A phenylalanine, set on a helix between two aspartates and one turn from a valine, marked the site addressed on the bacterial endoribonuclease HigB. An 88-residue minibinder was modified against this site in successive rounds, with a script applying each set of changes to the best design so far, termed the working design. All structures were modeled rather than measured, and every effect on binding should be read as a prediction drawn from them.

Target sequence: MAFAKIKHRGLKEVFIKGRSSRIGYQYQANATRILDFLDVIHELEDCNGYRDFHSLKGNRKGQYAMSVSGNYRIVFTYRDGDVTIEDFADYH

Starting binder sequence: SPAEEFIKALEELQKAKTIEEIAEKLKKVYEKAEKLEKEKRFQLVVIIEKARLGLLEYLIKKGKFKMAQRLIDKILEMARKKIKEVKQ

Predicted structure:
Amino acid sequence: MAFAKIKHRGLKEVFIKGRSSRIGYQYQANATRILDFLDVIHELEDCNGYRDFHSLKGNRKGQYAMSVSGNYRIVFTYRDGDVTIEDFADYH
Amino acid sequence: SPAEEFIKALEELQKAKTIEEIAEKLKKVYEKAEKLEKEKRFQLVVIIEKARLGLLEYLIKKGKFKMAQRLIDKILEMARKKIKEVKQ
Repeated sequence: MAFAKIKHRGLKEVFIKGRSSRIGYQYQANATRILDFLDVIHELEDCNGYRDFHSLKGNRKGQYAMSVSGNYRIVFTYRDGDVTIEDFADYH
Repeated sequence: SPAEEFIKALEELQKAKTIEEIAEKLKKVYEKAEKLEKEKRFQLVVIIEKARLGLLEYLIKKGKFKMAQRLIDKILEMARKKIKEVKQ
């Protein structure tokens, strides 16, 4: 199950090349691990209990998040068995 | 060569049919990764693969055997590709 799309250039570079100047060095290992995890899930429920996986609310309703480190998270959607990586964001 | 030894260890890991076999074979994979990492041209490849091996340990602890098998396939596939690219 490959990603349908990775909308964040820095995360795309981390996934394809293993590093990116667009992502702080301290986040890249955890971001890689999250992307590799999402790349091998069979269903959304596989995410339960991994890196604070949860549904988002408000203007991000229908999206999900996993914690990278500190306040940074990877935001993604799941549709018809496919994952789209939407954003790499700092949140409160 | 250290690169060939690392690939062989991953191929043996891919043959594992139980969580216990994965845990046992992982010891050899880490041993070979450590030796390969000493060669500067392979350092980035090994760092990336070791992060994936860490994820594999997590999946095994959670009893996600089928996800673990899929990850092992990706680990081996990427190792073969990246090592070939470095040698060219």

Below, target residues are labeled as such, and all others belong to the binder. The starting design approached HigB with its third and fourth helices. L55, L59, M67 and L71 lay against the nonpolar surface around target F37 and V40, while R52, K64 and K74 formed salt bridges with target D36, D46 and D39, respectively.

Round 1 introduced M67Q in helix 4, where the methionine had rested against target F37, V40, I41 and D46. The predicted verdict was greatly reduced binding, and the starting design was retained. The variant could not be placed reliably on HigB. Glutamine is close to methionine in length, so the likely cost was a polar amide facing a largely nonpolar surface.

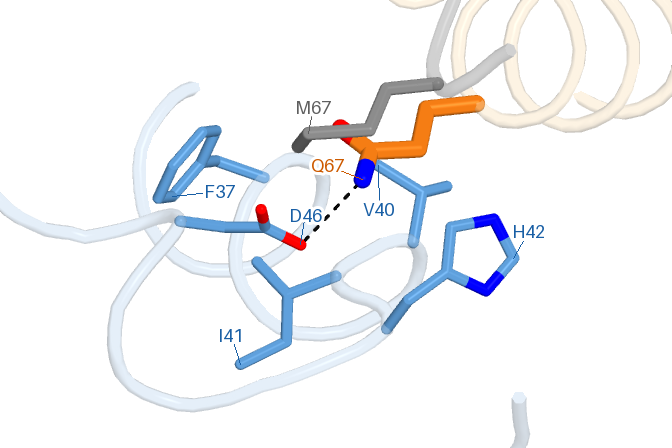
M67Q beside target F37, V40, I41, H42 and D46, with the old side chain in gray, the new one in orange and target residues in blue. These views use one predicted model apiece and draw its polar contacts as dashes; the text goes by what most predictions agree on, which may be fewer bonds.

Round 2 combined L44E/M78F. L44 in helix 3 had leaned on target R19, whereas M78 in helix 4 had no consistent partner. Predicted affinity was flagged as higher, and the variant became the working design. E44 formed a salt bridge with target R19, F78 made no stable contact, and K66 newly met target H42. Pairing a carboxylate with the arginine plausibly helped, although neither change was tested alone.

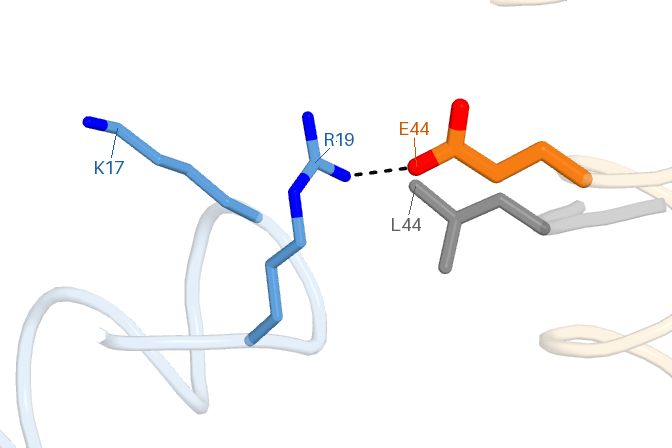
L44E with target K17 and R19.

Round 3 tested R52K in helix 3, replacing an arginine that both packed against target D36 and paired with its charge. With R52K included, the binder was expected to outbind the working design, and the change was carried forward. K52 kept the salt bridge without the packing. A slimmer cation may have fitted more easily, but the contacts alone did not explain the gain.

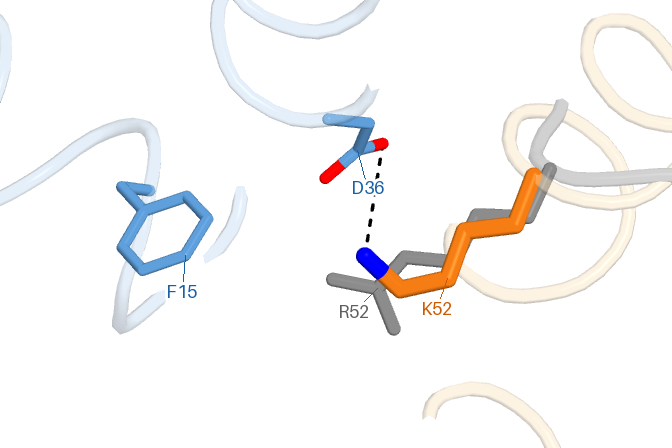
R52K with target F15 and D36.

Round 4 applied I48K/L55Y to helix 3, where I48 had touched target G18 and L55 had spanned target R33, D36 and F37. This variant was predicted to bind far worse and was discarded. No dependable model of its complex emerged. Tyrosine may have crowded the target helix, or lysine may have been repelled near target K17 and R19; the two effects could not be separated.

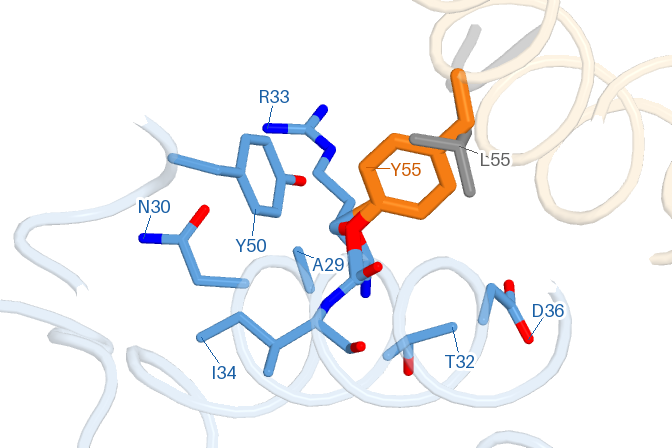
L55Y with nearby target residues, including R33, D36 and Y50.

Round 5 examined R70K in helix 4. The arginine had lain against target V40 and H42, hydrogen bonding to that histidine and to the backbone of target I41. The prediction classed the variant as affinity-preserving, and it was not adopted. K70 retained the valine contact and backbone bond but released the histidine, suggesting that this last interaction added little.

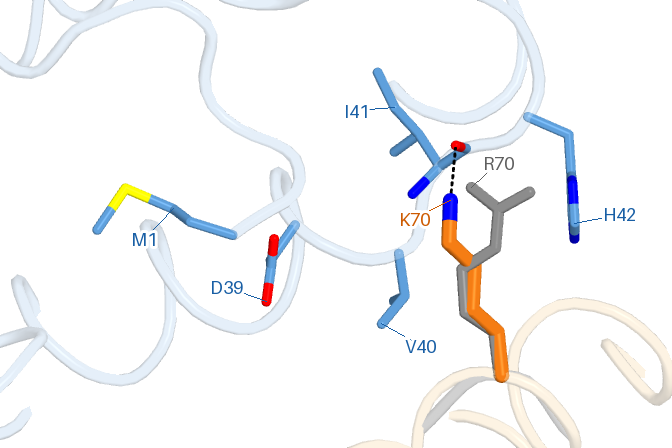
R70K with target M1, D39, V40, I41 and H42.

Round 6 tested I47A/R70K, pairing a helix 3 position that had no regular target contact with the arginine that engaged target V40, I41 and H42. Of the working design and the variant, neither was predicted to bind better, so the former stayed. A47 made no lasting contact, K70 kept only target V40, and the bridge from K64 to target D46 disappeared. These polar links therefore seemed dispensable.

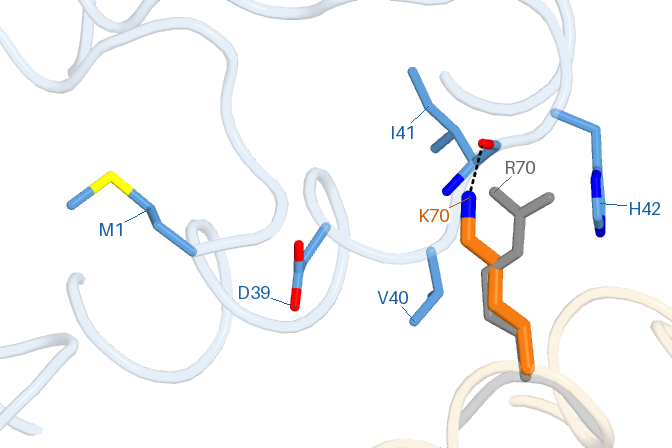
R70K from the I47A/R70K variant, near target D39, V40, I41 and H42.

Round 7 made K82L in helix 4, at a lysine without a persistent partner on HigB. The computed verdict was essentially unchanged binding, and K82 remained. The leucine was likewise unengaged, which probably explained the tolerance. K64 again lost its bridge to target D46 without evident penalty.

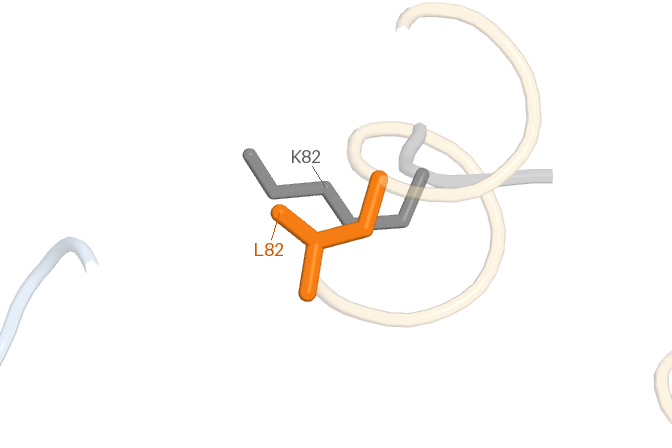
K82L, with no target residue close enough to draw.

Round 8 took I47A alone, shortening a side chain that had not steadily touched the target. Modeled affinity was flagged as level, and the working design was kept. Alanine gained no contacts and disturbed none elsewhere, consistent with a position outside the binding surface.

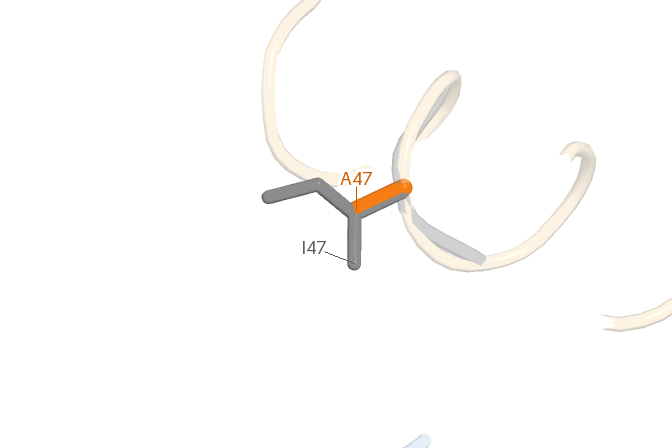
I47A, with no target residue within drawing range.

Round 9 combined K64L/M67I. K64, in the loop between helices 3 and 4, had bridged to target D46, and M67 had covered target F37, V40, I41 and D46. With both changes present, the binder was expected to fall far short of the working design, and they were dropped. L64 lost contact, while I67 reached only target V40 and D46. Because earlier variants had tolerated losing the bridge, the shorter, branched isoleucine was the likelier cause, though it was not isolated.

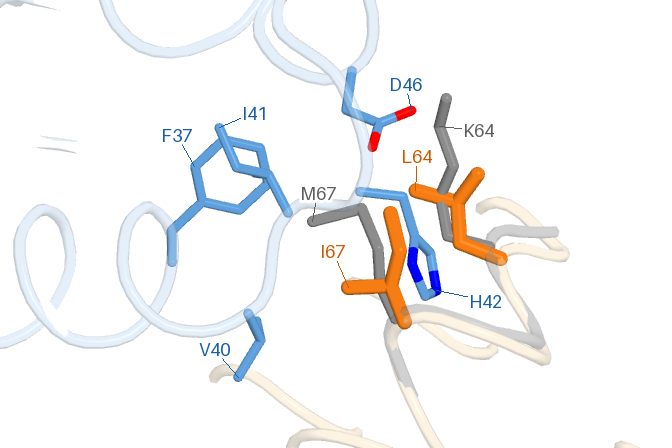
K64L/M67I with target F37, V40, I41, H42 and D46.

Round 10 introduced K66S in helix 4, where the lysine had packed against target H42 and bonded to it through its own backbone. The variant was predicted to bind about as well and was not taken forward. S66 still touched the histidine and hydrogen bonded to it, so a long side chain appeared unnecessary. The bridge from K64 to target D46 was again absent.

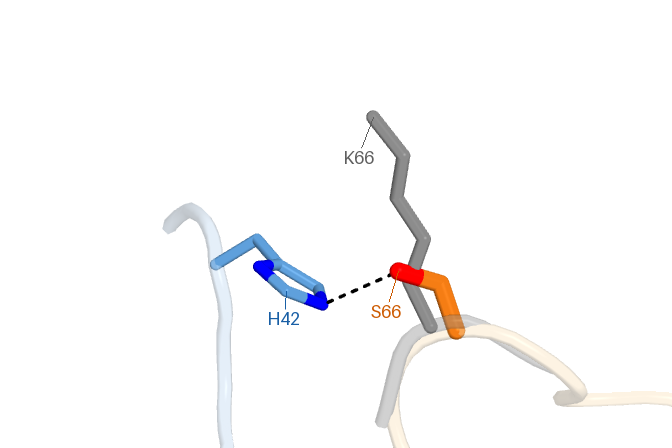
K66S with target H42.

Round 11 tested G54W/K74R. G54 in helix 3 had only grazed target R33, and K74 in helix 4 had lain against target D39 in a salt bridge. The variant was annotated as affinity-preserving in the model, leaving the working design in place. R74 reproduced the lysine's interactions, and W54 settled against target R33 as L55 lost that contact. One contact may simply have replaced another.

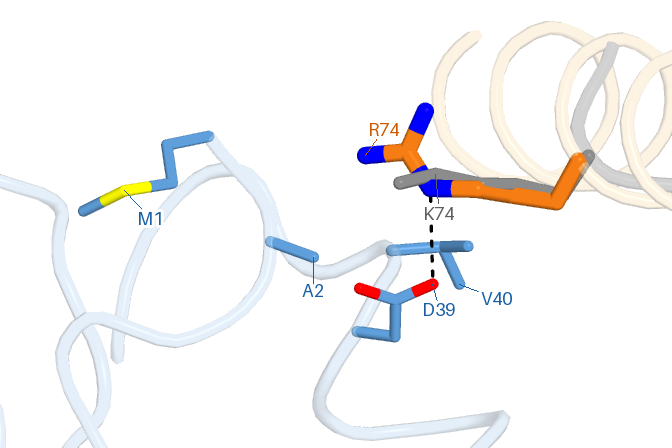
K74R with target M1, A2, D39 and V40.

Round 12 examined A51Q in helix 3, at an alanine in marginal contact with target R33. Neither the variant nor the working design emerged as the better predicted binder, and alanine was retained. Q51 hydrogen bonded to the backbone of target A29, and its own backbone bonded to target R33. Such bonds may have done little more than replace bonds to water.

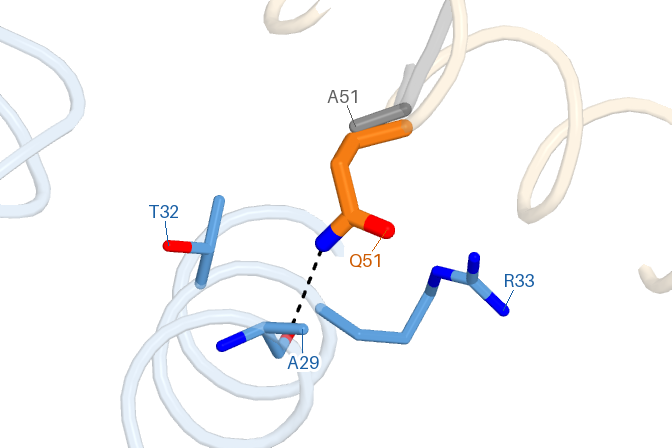
A51Q with target A29, T32 and R33.

Round 13 applied I48A/K82A. I48 had rested on target G18, whereas K82 had no stable partner. The verdict from modeling was little change in binding, and neither alanine was kept. Neither made a lasting contact with HigB, which suggested that the packing against the target glycine had contributed little.

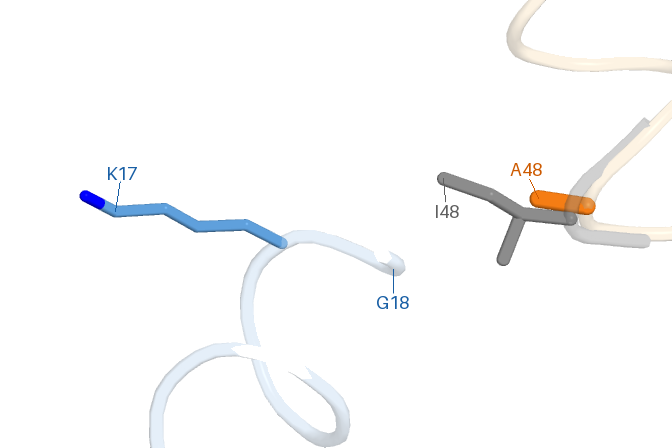
I48A with target K17 and G18.

Round 14 changed adjacent residues through K66T/M67F. K66 had engaged target H42, and M67 had contacted target F37, V40, I41 and D46. Predicted affinity was flagged as sharply lower, and the pair was rejected. T66 left the histidine, and F67 touched only target F37 and D46. R70 shifted its hydrogen bond from the backbone of target I41 to that of V40, L71 lost target V40, and the K64 bridge broke. A rigid ring may have displaced helix 4, although threonine could also have contributed.

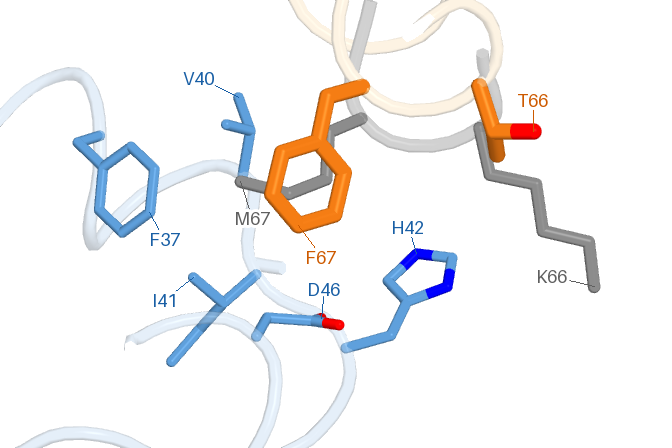
K66T/M67F with target F37, V40, I41, H42 and D46.

Round 15 combined S1M/Y58Q. The N-terminal serine had no regular contact, while Y58 in helix 3 had packed against target Y50. With these changes, the binder was expected to track the working design closely, and they were not retained. Binder M1 remained unengaged, Q58 only brushed target R33 and Y50, and the K64 bridge was lost. The contact between the tyrosines thus appeared nonessential.

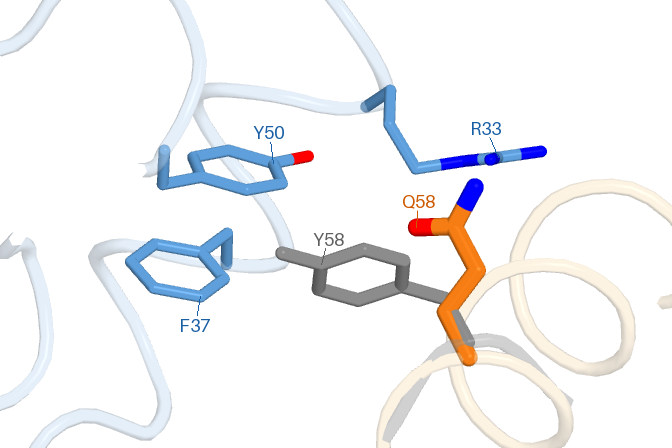
Y58Q with target R33, F37 and Y50.

Round 16 tested I48W/R70M. I48 had touched target G18, and R70 had combined packing with hydrogen bonds across target V40, I41 and H42. The prediction marked the variant as affinity-lowering, and it was set aside. W48 contacted target G18, R19 and Q28 and bonded to the glycine's backbone; M70 kept the packing but lost both hydrogen bonds. Target V40 gained contact with K74 and lost it with L71. Removing a cation near target D39, or accommodating the bulky indole, may have outweighed the added contacts.

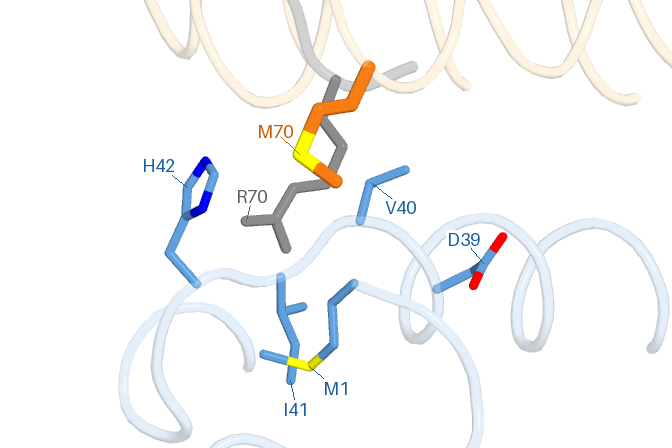
R70M with target M1, D39, V40, I41 and H42.

Round 17 introduced L55D, replacing the leucine that lay across target R33, D36 and F37. This variant was predicted to bind worse, so leucine stayed. Of those partners D55 kept only the arginine, while adding a hydrogen bond to target Y50. Elsewhere, A51 gained target A29 and R33, Y58 gained target F37, and L71 lost target V40. The new contacts probably could not offset lost nonpolar packing and a negative charge near target D36.

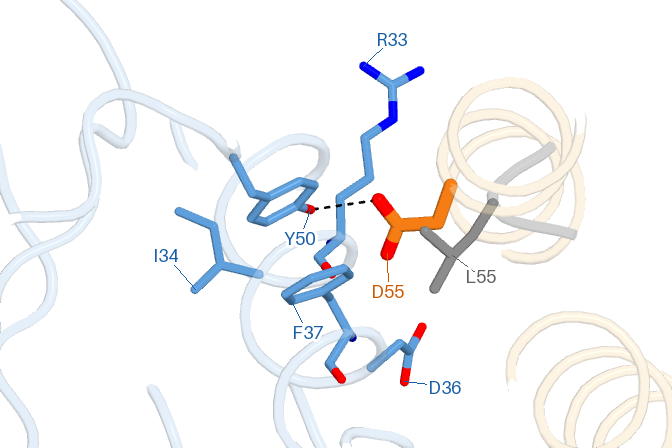
L55D with target R33, I34, D36, F37 and Y50.

Round 18 applied E44R/Y58R, replacing the partners of target R19 and Y50, respectively. Of the two designs, the working design was by far the better predicted binder and was retained. Modeling gave no trustworthy arrangement for the variant. R44 would have faced a like charge on target R19, and R58 might have done so at target R33, making repulsion a plausible explanation at either position.

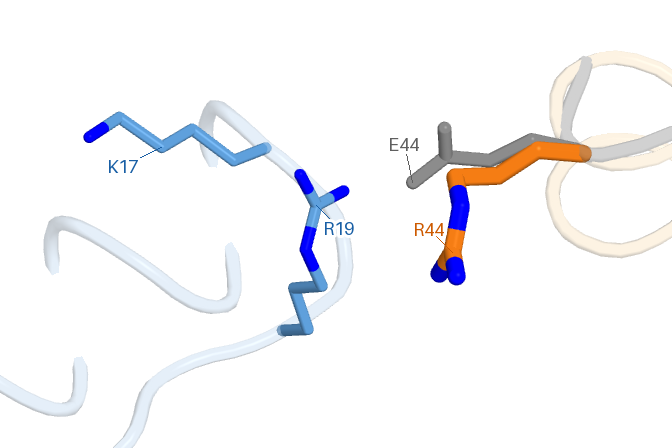
E44R laid onto the earlier design's pose, with target K17 and R19.

Round 19 combined E49M/K61E, at two helix 3 positions without sustained target contact. The predicted verdict was improved binding, and both changes entered the working design. Neither new residue engaged HigB steadily, but E44 added packing against target R19 and A51 against target A29 and T32, while L71 lost target V40. Helix 3 may have settled differently, although no direct contact explained the gain or distinguished the two changes.

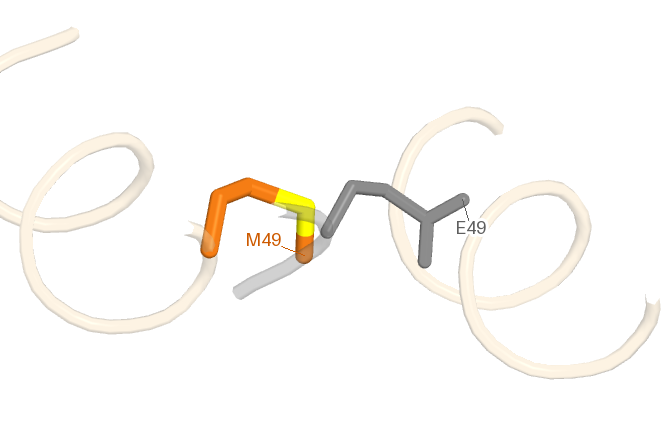
E49M, with no target residue near enough to show.

The best design overall carried L44E/E49M/R52K/K61E/M78F and was predicted to bind far better than the starting design. Its interface was modeled with confidence and included all four salt bridges, from E44, K52, K64 and K74. In this model F78 also rested against target K17, whose backbone accepted a hydrogen bond from K82, and L71 lay against target D36.

Final binder sequence: SPAEEFIKALEELQKAKTIEEIAEKLKKVYEKAEKLEKEKRFQEVVIIMKAKLGLLEYLIEKGKFKMAQRLIDKILEFARKKIKEVKQ

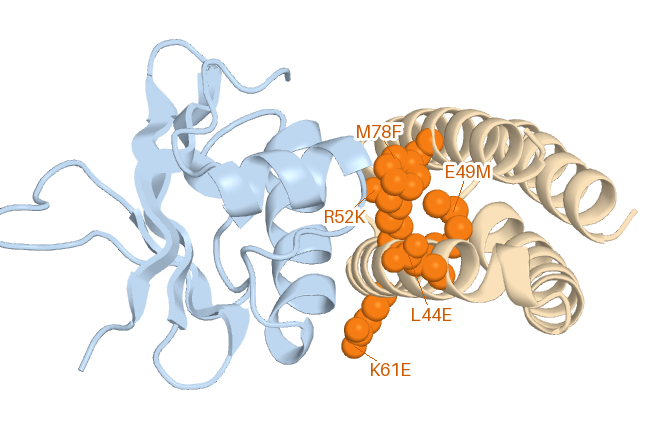
The whole final complex, with the target in pale blue, the binder in pale orange and side chains that differ from the start as orange spheres.

Taken together, the predictions favored a binder that covered target F37, V40 and I41 with closely fitting nonpolar side chains, chiefly a flexible methionine at position 67 and a leucine at 55, with the untested L59 alongside. Every variant that altered 55 or 67 was predicted to bind worse. The evidence against polar replacements came from single changes, whereas that against aromatic or beta-branched replacements came from paired changes and was less certain.

Around this center, the predictions favored complementary charge: glutamate at 44 facing target R19, lysine in preference to arginine at 52 facing target D36, and either cation at 74 facing target D39. Position 70 also accepted either cation beside the target backbone around V40 and I41. Positions 47, 66 and 82, the packing of I48 and Y58, and the K64 bridge appeared more forgiving, and extra contacts from larger residues at 51 and 54 brought no predicted benefit. The models argued mainly against polarity or altered shape in the nonpolar center and, more tentatively, against positive charge opposite the target's arginines.